Biochemist: The target is a permuted papain-like amidase of the YaeF/Yiix C92 family, from Comamonadaceae.

Its sequence is: MRHRLASVVGAALSLALTLNASTPASHVLRGPILAVPGDIQVGDWIFRGGISSDSRWIRAFSGSAFSHVGIVVQTTPHILIAHATTDDDPTNPDQVIFTGWDAFASAEVADRLAVARPLFMNAAQRIASAHHAAARLGERFLLTGRNSSPLYCTTLLLDAVQAQTDFNPSWQLLDLPVLGGEYLFPKALAQTDLHWIAGTADAP

The starting minibinder is: MKTEKEKAYEKFKKLVKEYKEKYGKKKKIYIQKPPGEDSFYVNVPKSAYPEELLKKLEENGFEVSEFESEDKVVYKAVPKEEER

Predicted complex (target, then binder):
Amino acid sequence: MRHRLASVVGAALSLALTLNASTPASHVLRGPILAVPGDIQVGDWIFRGGISSDSRWIRAFSGSAFSHVGIVVQTTPHILIAHATTDDDPTNPDQVIFTGWDAFASAEVADRLAVARPLFMNAAQRIASAHHAAARLGERFLLTGRNSSPLYCTTLLLDAVQAQTDFNPSWQLLDLPVLGGEYLFPKALAQTDLHWIAGTADAP
Amino acid sequence: MKTEKEKAYEKFKKLVKEYKEKYGKKKKIYIQKPPGEDSFYVNVPKSAYPEELLKKLEENGFEVSEFESEDKVVYKAVPKEEER
Repeated sequence: MRHRLASVVGAALSLALTLNASTPASHVLRGPILAVPGDIQVGDWIFRGGISSDSRWIRAFSGSAFSHVGIVVQTTPHILIAHATTDDDPTNPDQVIFTGWDAFASAEVADRLAVARPLFMNAAQRIASAHHAAARLGERFLLTGRNSSPLYCTTLLLDAVQAQTDFNPSWQLLDLPVLGGEYLFPKALAQTDLHWIAGTADAP
Repeated sequence: MKTEKEKAYEKFKKLVKEYKEKYGKKKKIYIQKPPGEDSFYVNVPKSAYPEELLKKLEENGFEVSEFESEDKVVYKAVPKEEER
């Protein structure tokens, strides 16, 4: 119990990478904070900044507008995003899930959204990376250090890209009692060589 | 009160369970129904004879497409409209 309070950064890291949703209120339908970009493609990355207190803490801690990231795996008939998350879908907690645009970009869970295209990969590689991430559907969310086979939002994308090409984003060393080791923040992916497609007015 | 989509999902789950019993024992097999979608998804390892699940779904009223990686496949199953 004391450990949970002292582990705010560790819990916040997990929350920043995955938490941006609760079950929407049954009678509230909110439009997304960003309209679907007309040129969105399979393989695009969707960065999200959550509005929960844990997400805001992680955003402030990392110095980034973003607490979470997913990858587009389908554009028709509807956009689907693959991401490793803890509570975006209460019926499928703590796993890789597919989430529609309206739920992923809901004003109930986020105040920032940005779409980027990793043009350091060609179109076939971007599609293959999306399929790699999609093929992990249902695998367990694992907030572990770099060398312990992690599976959280950024590492899902890392693994998918590394199947296609050399890709070496900057890992952050954490020296905390519960979360010792290297962890990959959404900011580290956002700082790679990306072509930015669209974003909310306050997105970097 | 079960809708057509809820009935289709129960059928999908049953077919996956039957497949798992025959071909996927001790294998990690995951199913999901994303909110707001008329599609059902199942992730199976390529070592579990995924073609048998594909056949079973297609024979039982689903249109199926796939995503795959080196060692796994995800089937996207869409219930076909009944011809009545």

Structural biologist: All structures and outcomes here are computed predictions, with no binding measurements behind them.

Biochemist: What does Y30P/K72R do to the binder?

Structural biologist: Its loop residue Y30 rests against target L137, G138 and E139, while K72, on strand 3, forms a salt bridge with E139. Together the swaps are expected to enhance affinity, so this mutant becomes the template, the design we build on and compare against. P30 keeps only the G138 contact, R72 just grazes target A135 and E139, and binder N43 stops packing against L137. These losses don't explain the gain, and neither swap can be credited alone.

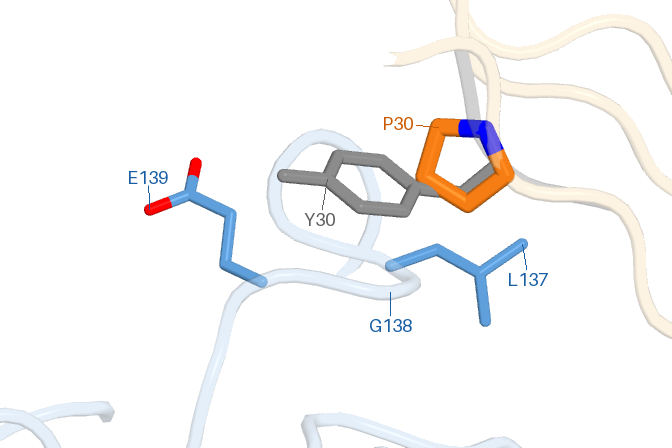
Y30P is shown with the old side chain in gray, the new one in orange, and target L137, G138 and E139 in blue. In every panel, a dashed line is a polar contact in that particular model; the discussion ignores those that don't recur across predictions.

Biochemist: What about N43R, on strand 1?

Structural biologist: N43 hydrogen-bonds to the target backbone at A135 and L137. Predicted affinity falls, so asparagine stays. Arginine keeps the L137 bond but loses the one to A135, although binder R72 gains a salt bridge to target E139. The short amide probably fits this stretch of backbone more precisely.

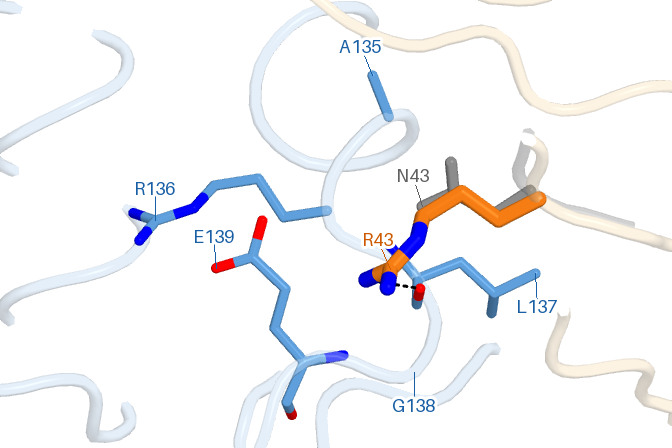
N43R is shown beside target residues A135 through E139.

Biochemist: How does Q32K fare?

Structural biologist: From a binder loop, Q32 lies against target N92, I97 and L137, and hydrogen-bonds to Q95 and the backbone of V96 and F98. The swap is expected to hurt badly, and the binder can no longer be placed reliably. Glutamine both donates and accepts hydrogen bonds, whereas lysine only donates and adds a charge, which may disrupt this network.

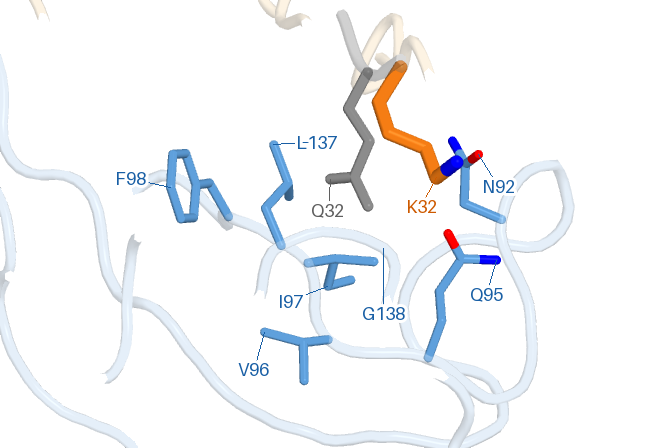
Q32K appears with target N92, Q95, V96, I97, F98 and L137.

Biochemist: And the charge reversal E37K?

Structural biologist: Loop residue E37 contacts target L80. The mutant is inferior by the score, and the template stands. Lysine lies against target H78 instead, while binder N43 regains its packing with L137. Losing L80 may be the cost, or the histidine may prefer an acidic neighbor.

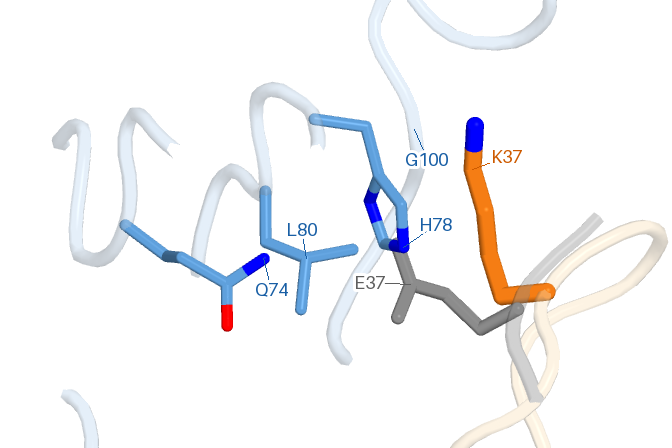
E37K is drawn with target Q74, H78, L80 and G100.

Biochemist: What happens with P34F?

Structural biologist: P34, also in a loop, only brushes target L80 and F98. Phenylalanine is expected to reduce affinity, even though it packs against target H78, L80 and G100. Binder Q32 loses its contact with target I97, so the bulk, or the loss of proline's rigidity, may shift the loop.

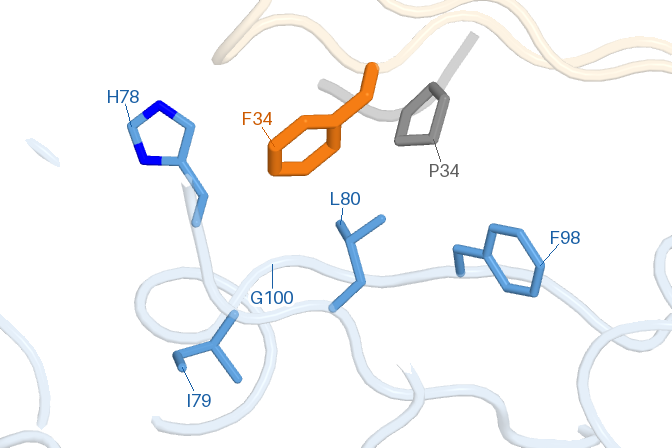
P34F is shown among target H78, L80, F98 and G100.

Biochemist: How about N43L?

Structural biologist: This replaces the amide that bonds to the backbone of target A135 and L137. Predicted affinity falls sharply, and no trustworthy arrangement of the complex emerges. Leucine is close to asparagine in size, but its side chain cannot hydrogen-bond. Taken with the milder loss for arginine, that suggests polar contact with the backbone matters here.

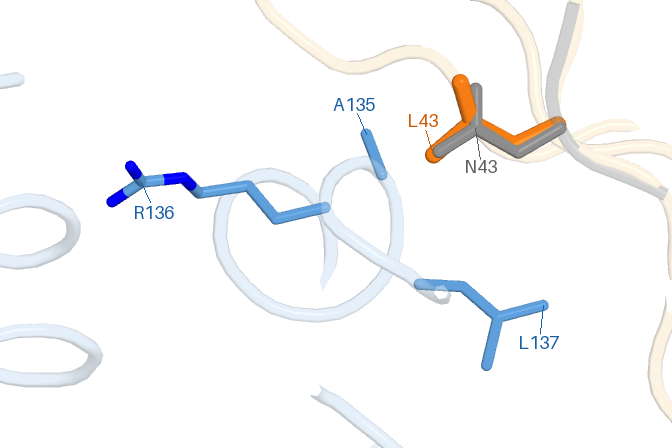
N43L is overlaid on the template's pose beside target A135, R136 and L137.

Biochemist: What does Q32W give?

Structural biologist: The template's Q32 bonds to target Q95 and the backbone of V96 and F98. The mutant is far inferior by the score, with no dependable placement on the target. A large, rigid indole probably cannot reproduce the amide's bonding geometry.

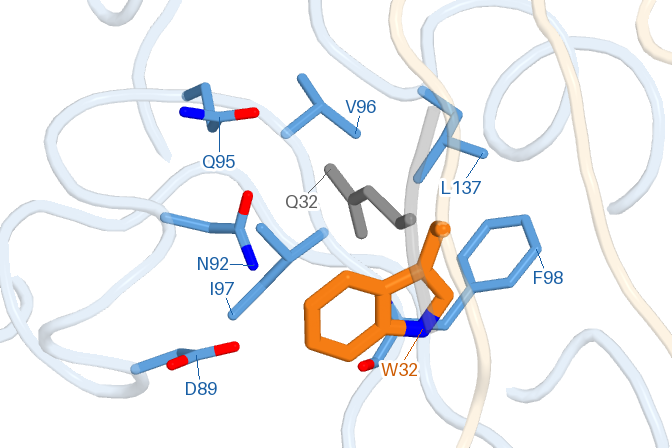
Q32W appears with target D89, N92, Q95 through F98, and L137.

Biochemist: And E68M, on strand 2?

Structural biologist: E68 makes only glancing contact with H131 and A135 on a target helix. Predicted affinity is essentially unchanged, and the template keeps glutamate. Methionine merely skims H131, so neither side chain seems to contribute much.

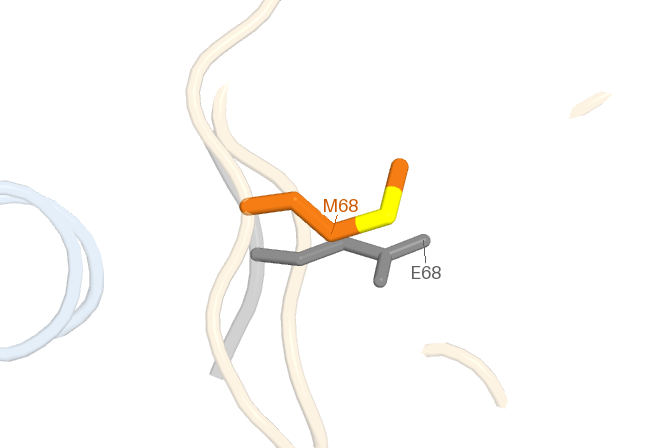
E68M is shown with no target residue near enough to draw.

Biochemist: What about F67H, next door?

Structural biologist: F67 leans on H131 and A134 of that target helix. Histidine is expected to reduce affinity greatly. The modelled complex is too uncertain to read contacts from, but a smaller, more polar ring probably makes a poor substitute for phenylalanine's hydrophobic packing.

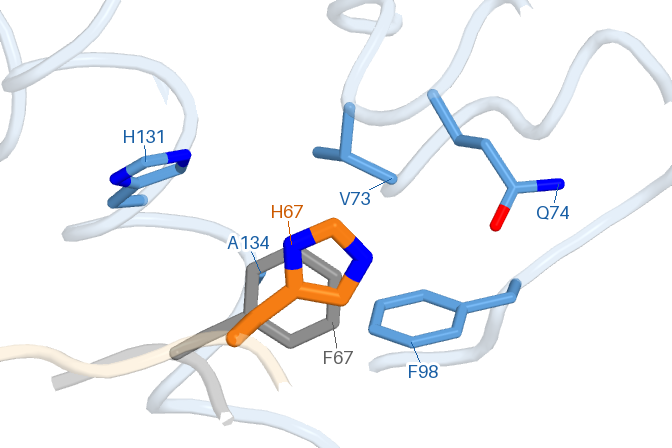
F67H is drawn with target V73, Q74, F98, H131 and A134.

Biochemist: How does V74A compare with the template?

Structural biologist: Binder V74, on strand 3, sits against target A135 and L137. Predicted affinity falls steeply, and the binder finds no convincing position. Trimming valine to a methyl group likely leaves a gap in the nonpolar contact, and alanine also favors strands less.

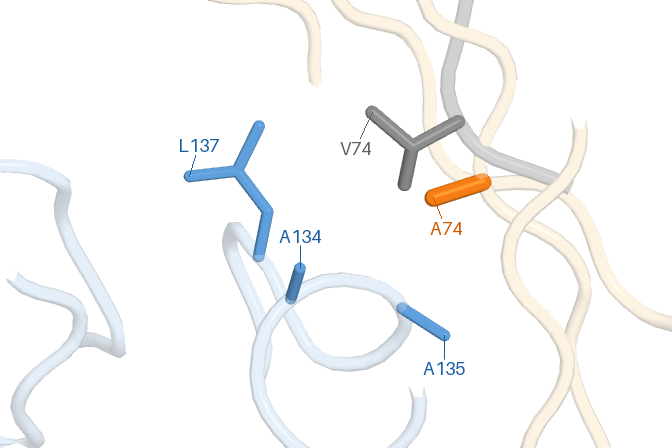
V74A is shown beside target A134, A135 and L137.

Biochemist: What is the effect of S69F?

Structural biologist: S69 sits in a binder loop, in faint contact with target A135. This swap is expected to hurt severely. No reliable complex is predicted, so the cause is uncertain, but there may be too little room for a phenyl ring beside the helix.

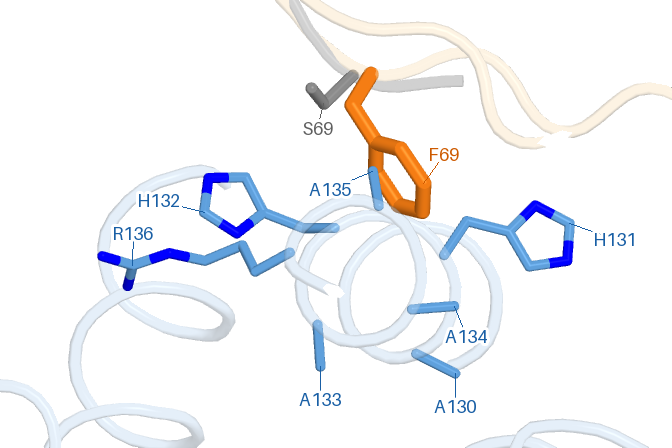
S69F is overlaid on the template's pose alongside target A130 through R136.

Biochemist: And Y41F, on strand 1?

Structural biologist: Y41 packs against target L80, F98 and L137. The mutant is superior by the score and becomes the template. Phenylalanine retains L80 and F98 while giving up L137. Tyrosine's hydroxyl has no evident bonding partner on the target, so removing it may spare the cost of burying a polar group on a greasy patch.

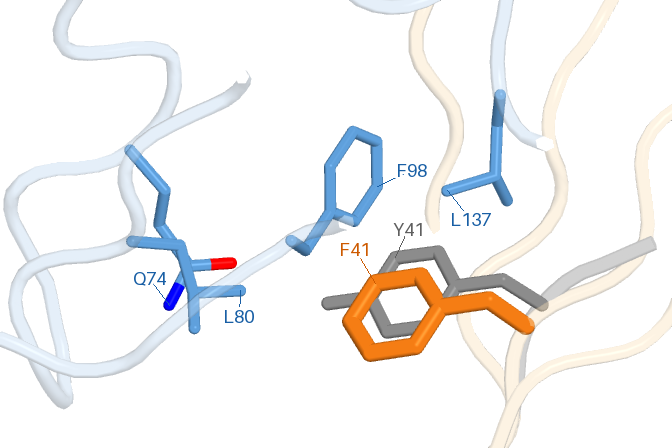
Y41F appears with target Q74, L80, F98 and L137.

Biochemist: What does Y49E do?

Structural biologist: Y49 is a loop residue with no consistent contact with the target. Predicted affinity rises, and the swap is carried forward. Glutamate makes no lasting contact either, so the interface doesn't explain the result. An effect on the binder's own fold or charge is possible.

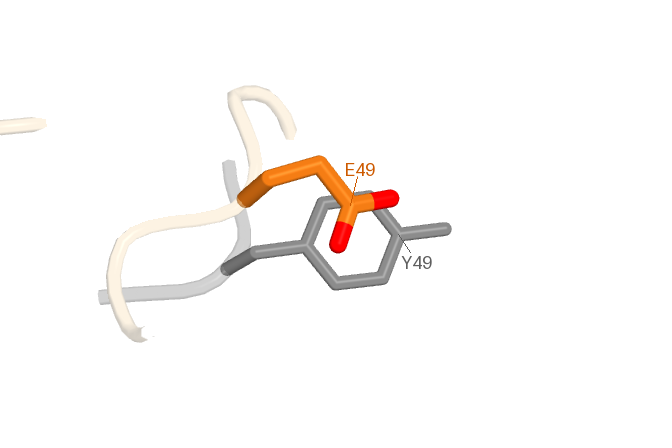
Y49E is shown with no target residue within drawing range.

Biochemist: How does P34W turn out?

Structural biologist: In this template, P34 just grazes target F98. Tryptophan is expected to reduce affinity substantially. It reaches target H78, L80 and G100, as phenylalanine does, but other binder contacts shift: E37 trades target L80 for P77, F41 gains L137, and F67 loses V73. Both aromatic swaps suggest that bulk here adds local contact while disturbing the fit elsewhere.

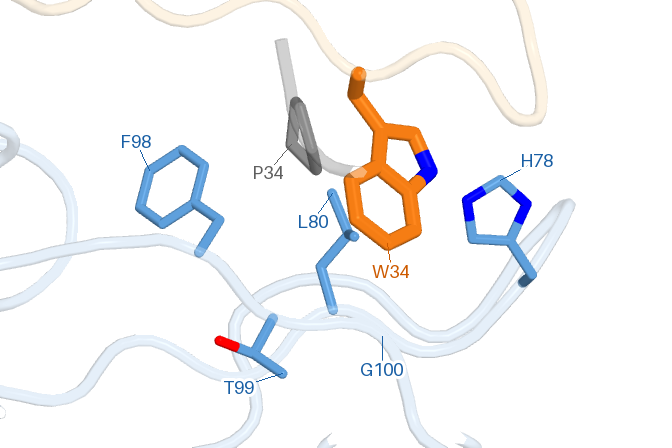
P34W is drawn among target H78, L80, F98, T99 and G100.

Biochemist: What about Q32I?

Structural biologist: Q32 contacts target N92, I97 and L137, though its hydrogen bonds don't register in this template's prediction. The mutant is far inferior by the score. Isoleucine keeps N92 and L137 but loses I97. Considering lysine and tryptophan too, the site seems to need glutamine's combination of reach, slimness and neutral polarity.

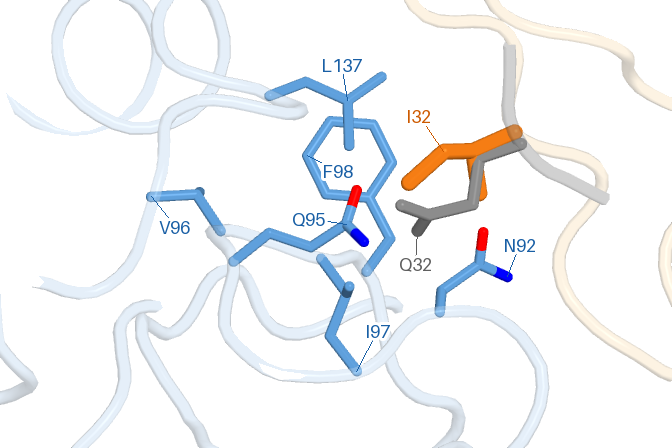
Q32I appears beside target N92, Q95 through F98, and L137.

Biochemist: And S69D?

Structural biologist: S69 still only brushes target A135. The swap is expected to help, and it joins the template. Aspartate settles against target H132 and A135, while binder V74 loses its A135 contact. A modestly larger polar group may fit where phenylalanine cannot. Its charge might also suit the histidine, though no salt bridge is predicted.

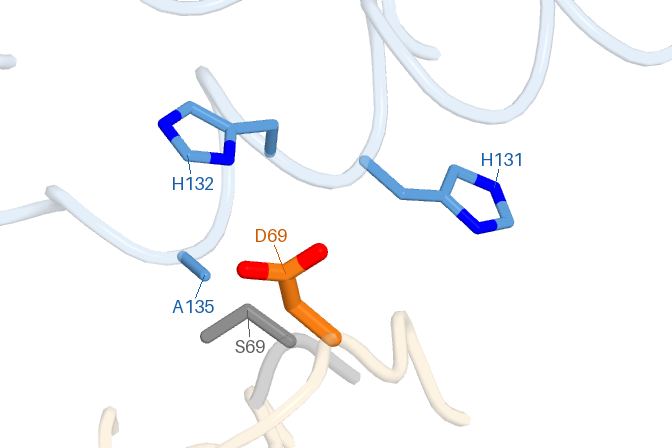
S69D is shown with target H131, H132 and A135.

Biochemist: Which design comes out best overall?

Structural biologist: The one carrying Y30P/Y41F/Y49E/S69D/K72R. It is far superior to the start by the score, and its interface is predicted with confidence.

Its sequence is: MKTEKEKAYEKFKKLVKEYKEKYGKKKKIPIQKPPGEDSFFVNVPKSAEPEELLKKLEENGFEVSEFEDEDRVVYKAVPKEEER

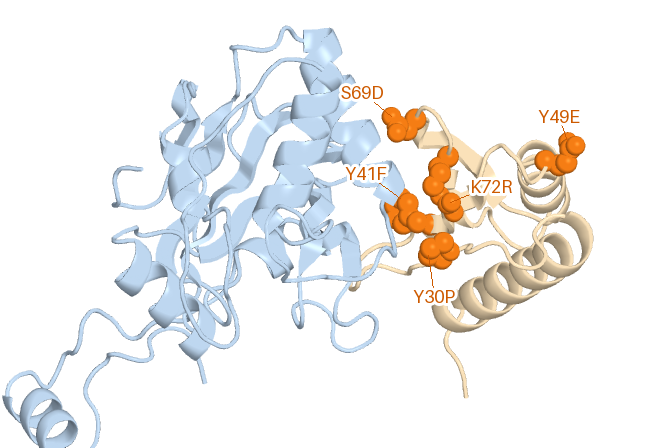
The final complex shows the target in pale blue and the binder in pale orange, with side chains that differ from the start as orange spheres.

Biochemist: So what does this target want from a binder?

Structural biologist: The predictions favor neutral amides that bond to the target's backbone: binder Q32 at V96 and F98, with a further bond to Q95, and binder N43 at A135 and L137. Around them they favor hydrophobic packing, with binder F41 on target L80 and F98, V74 on F98 and L137, and F67 on V73 and A134.

Acidic side chains are preferred near the target's histidines, with binder E37 bonding to H78 and the compact D69 against H132. In the final model, binder K28 also bonds to the backbone of target G138, K76 bonds to Q74, and P35 rests on D89, but no mutant tests those. Binder P30 and R72 are supported only as a pair, and E49 is favored without any steady contact.

The predictions argue against replacing either amide, shrinking binder V74, making F67 polar, reversing the charge of E37, or putting large aromatics at binder positions 34 and 69. Position 34 shows that a side chain can touch more of the target and still lower predicted affinity.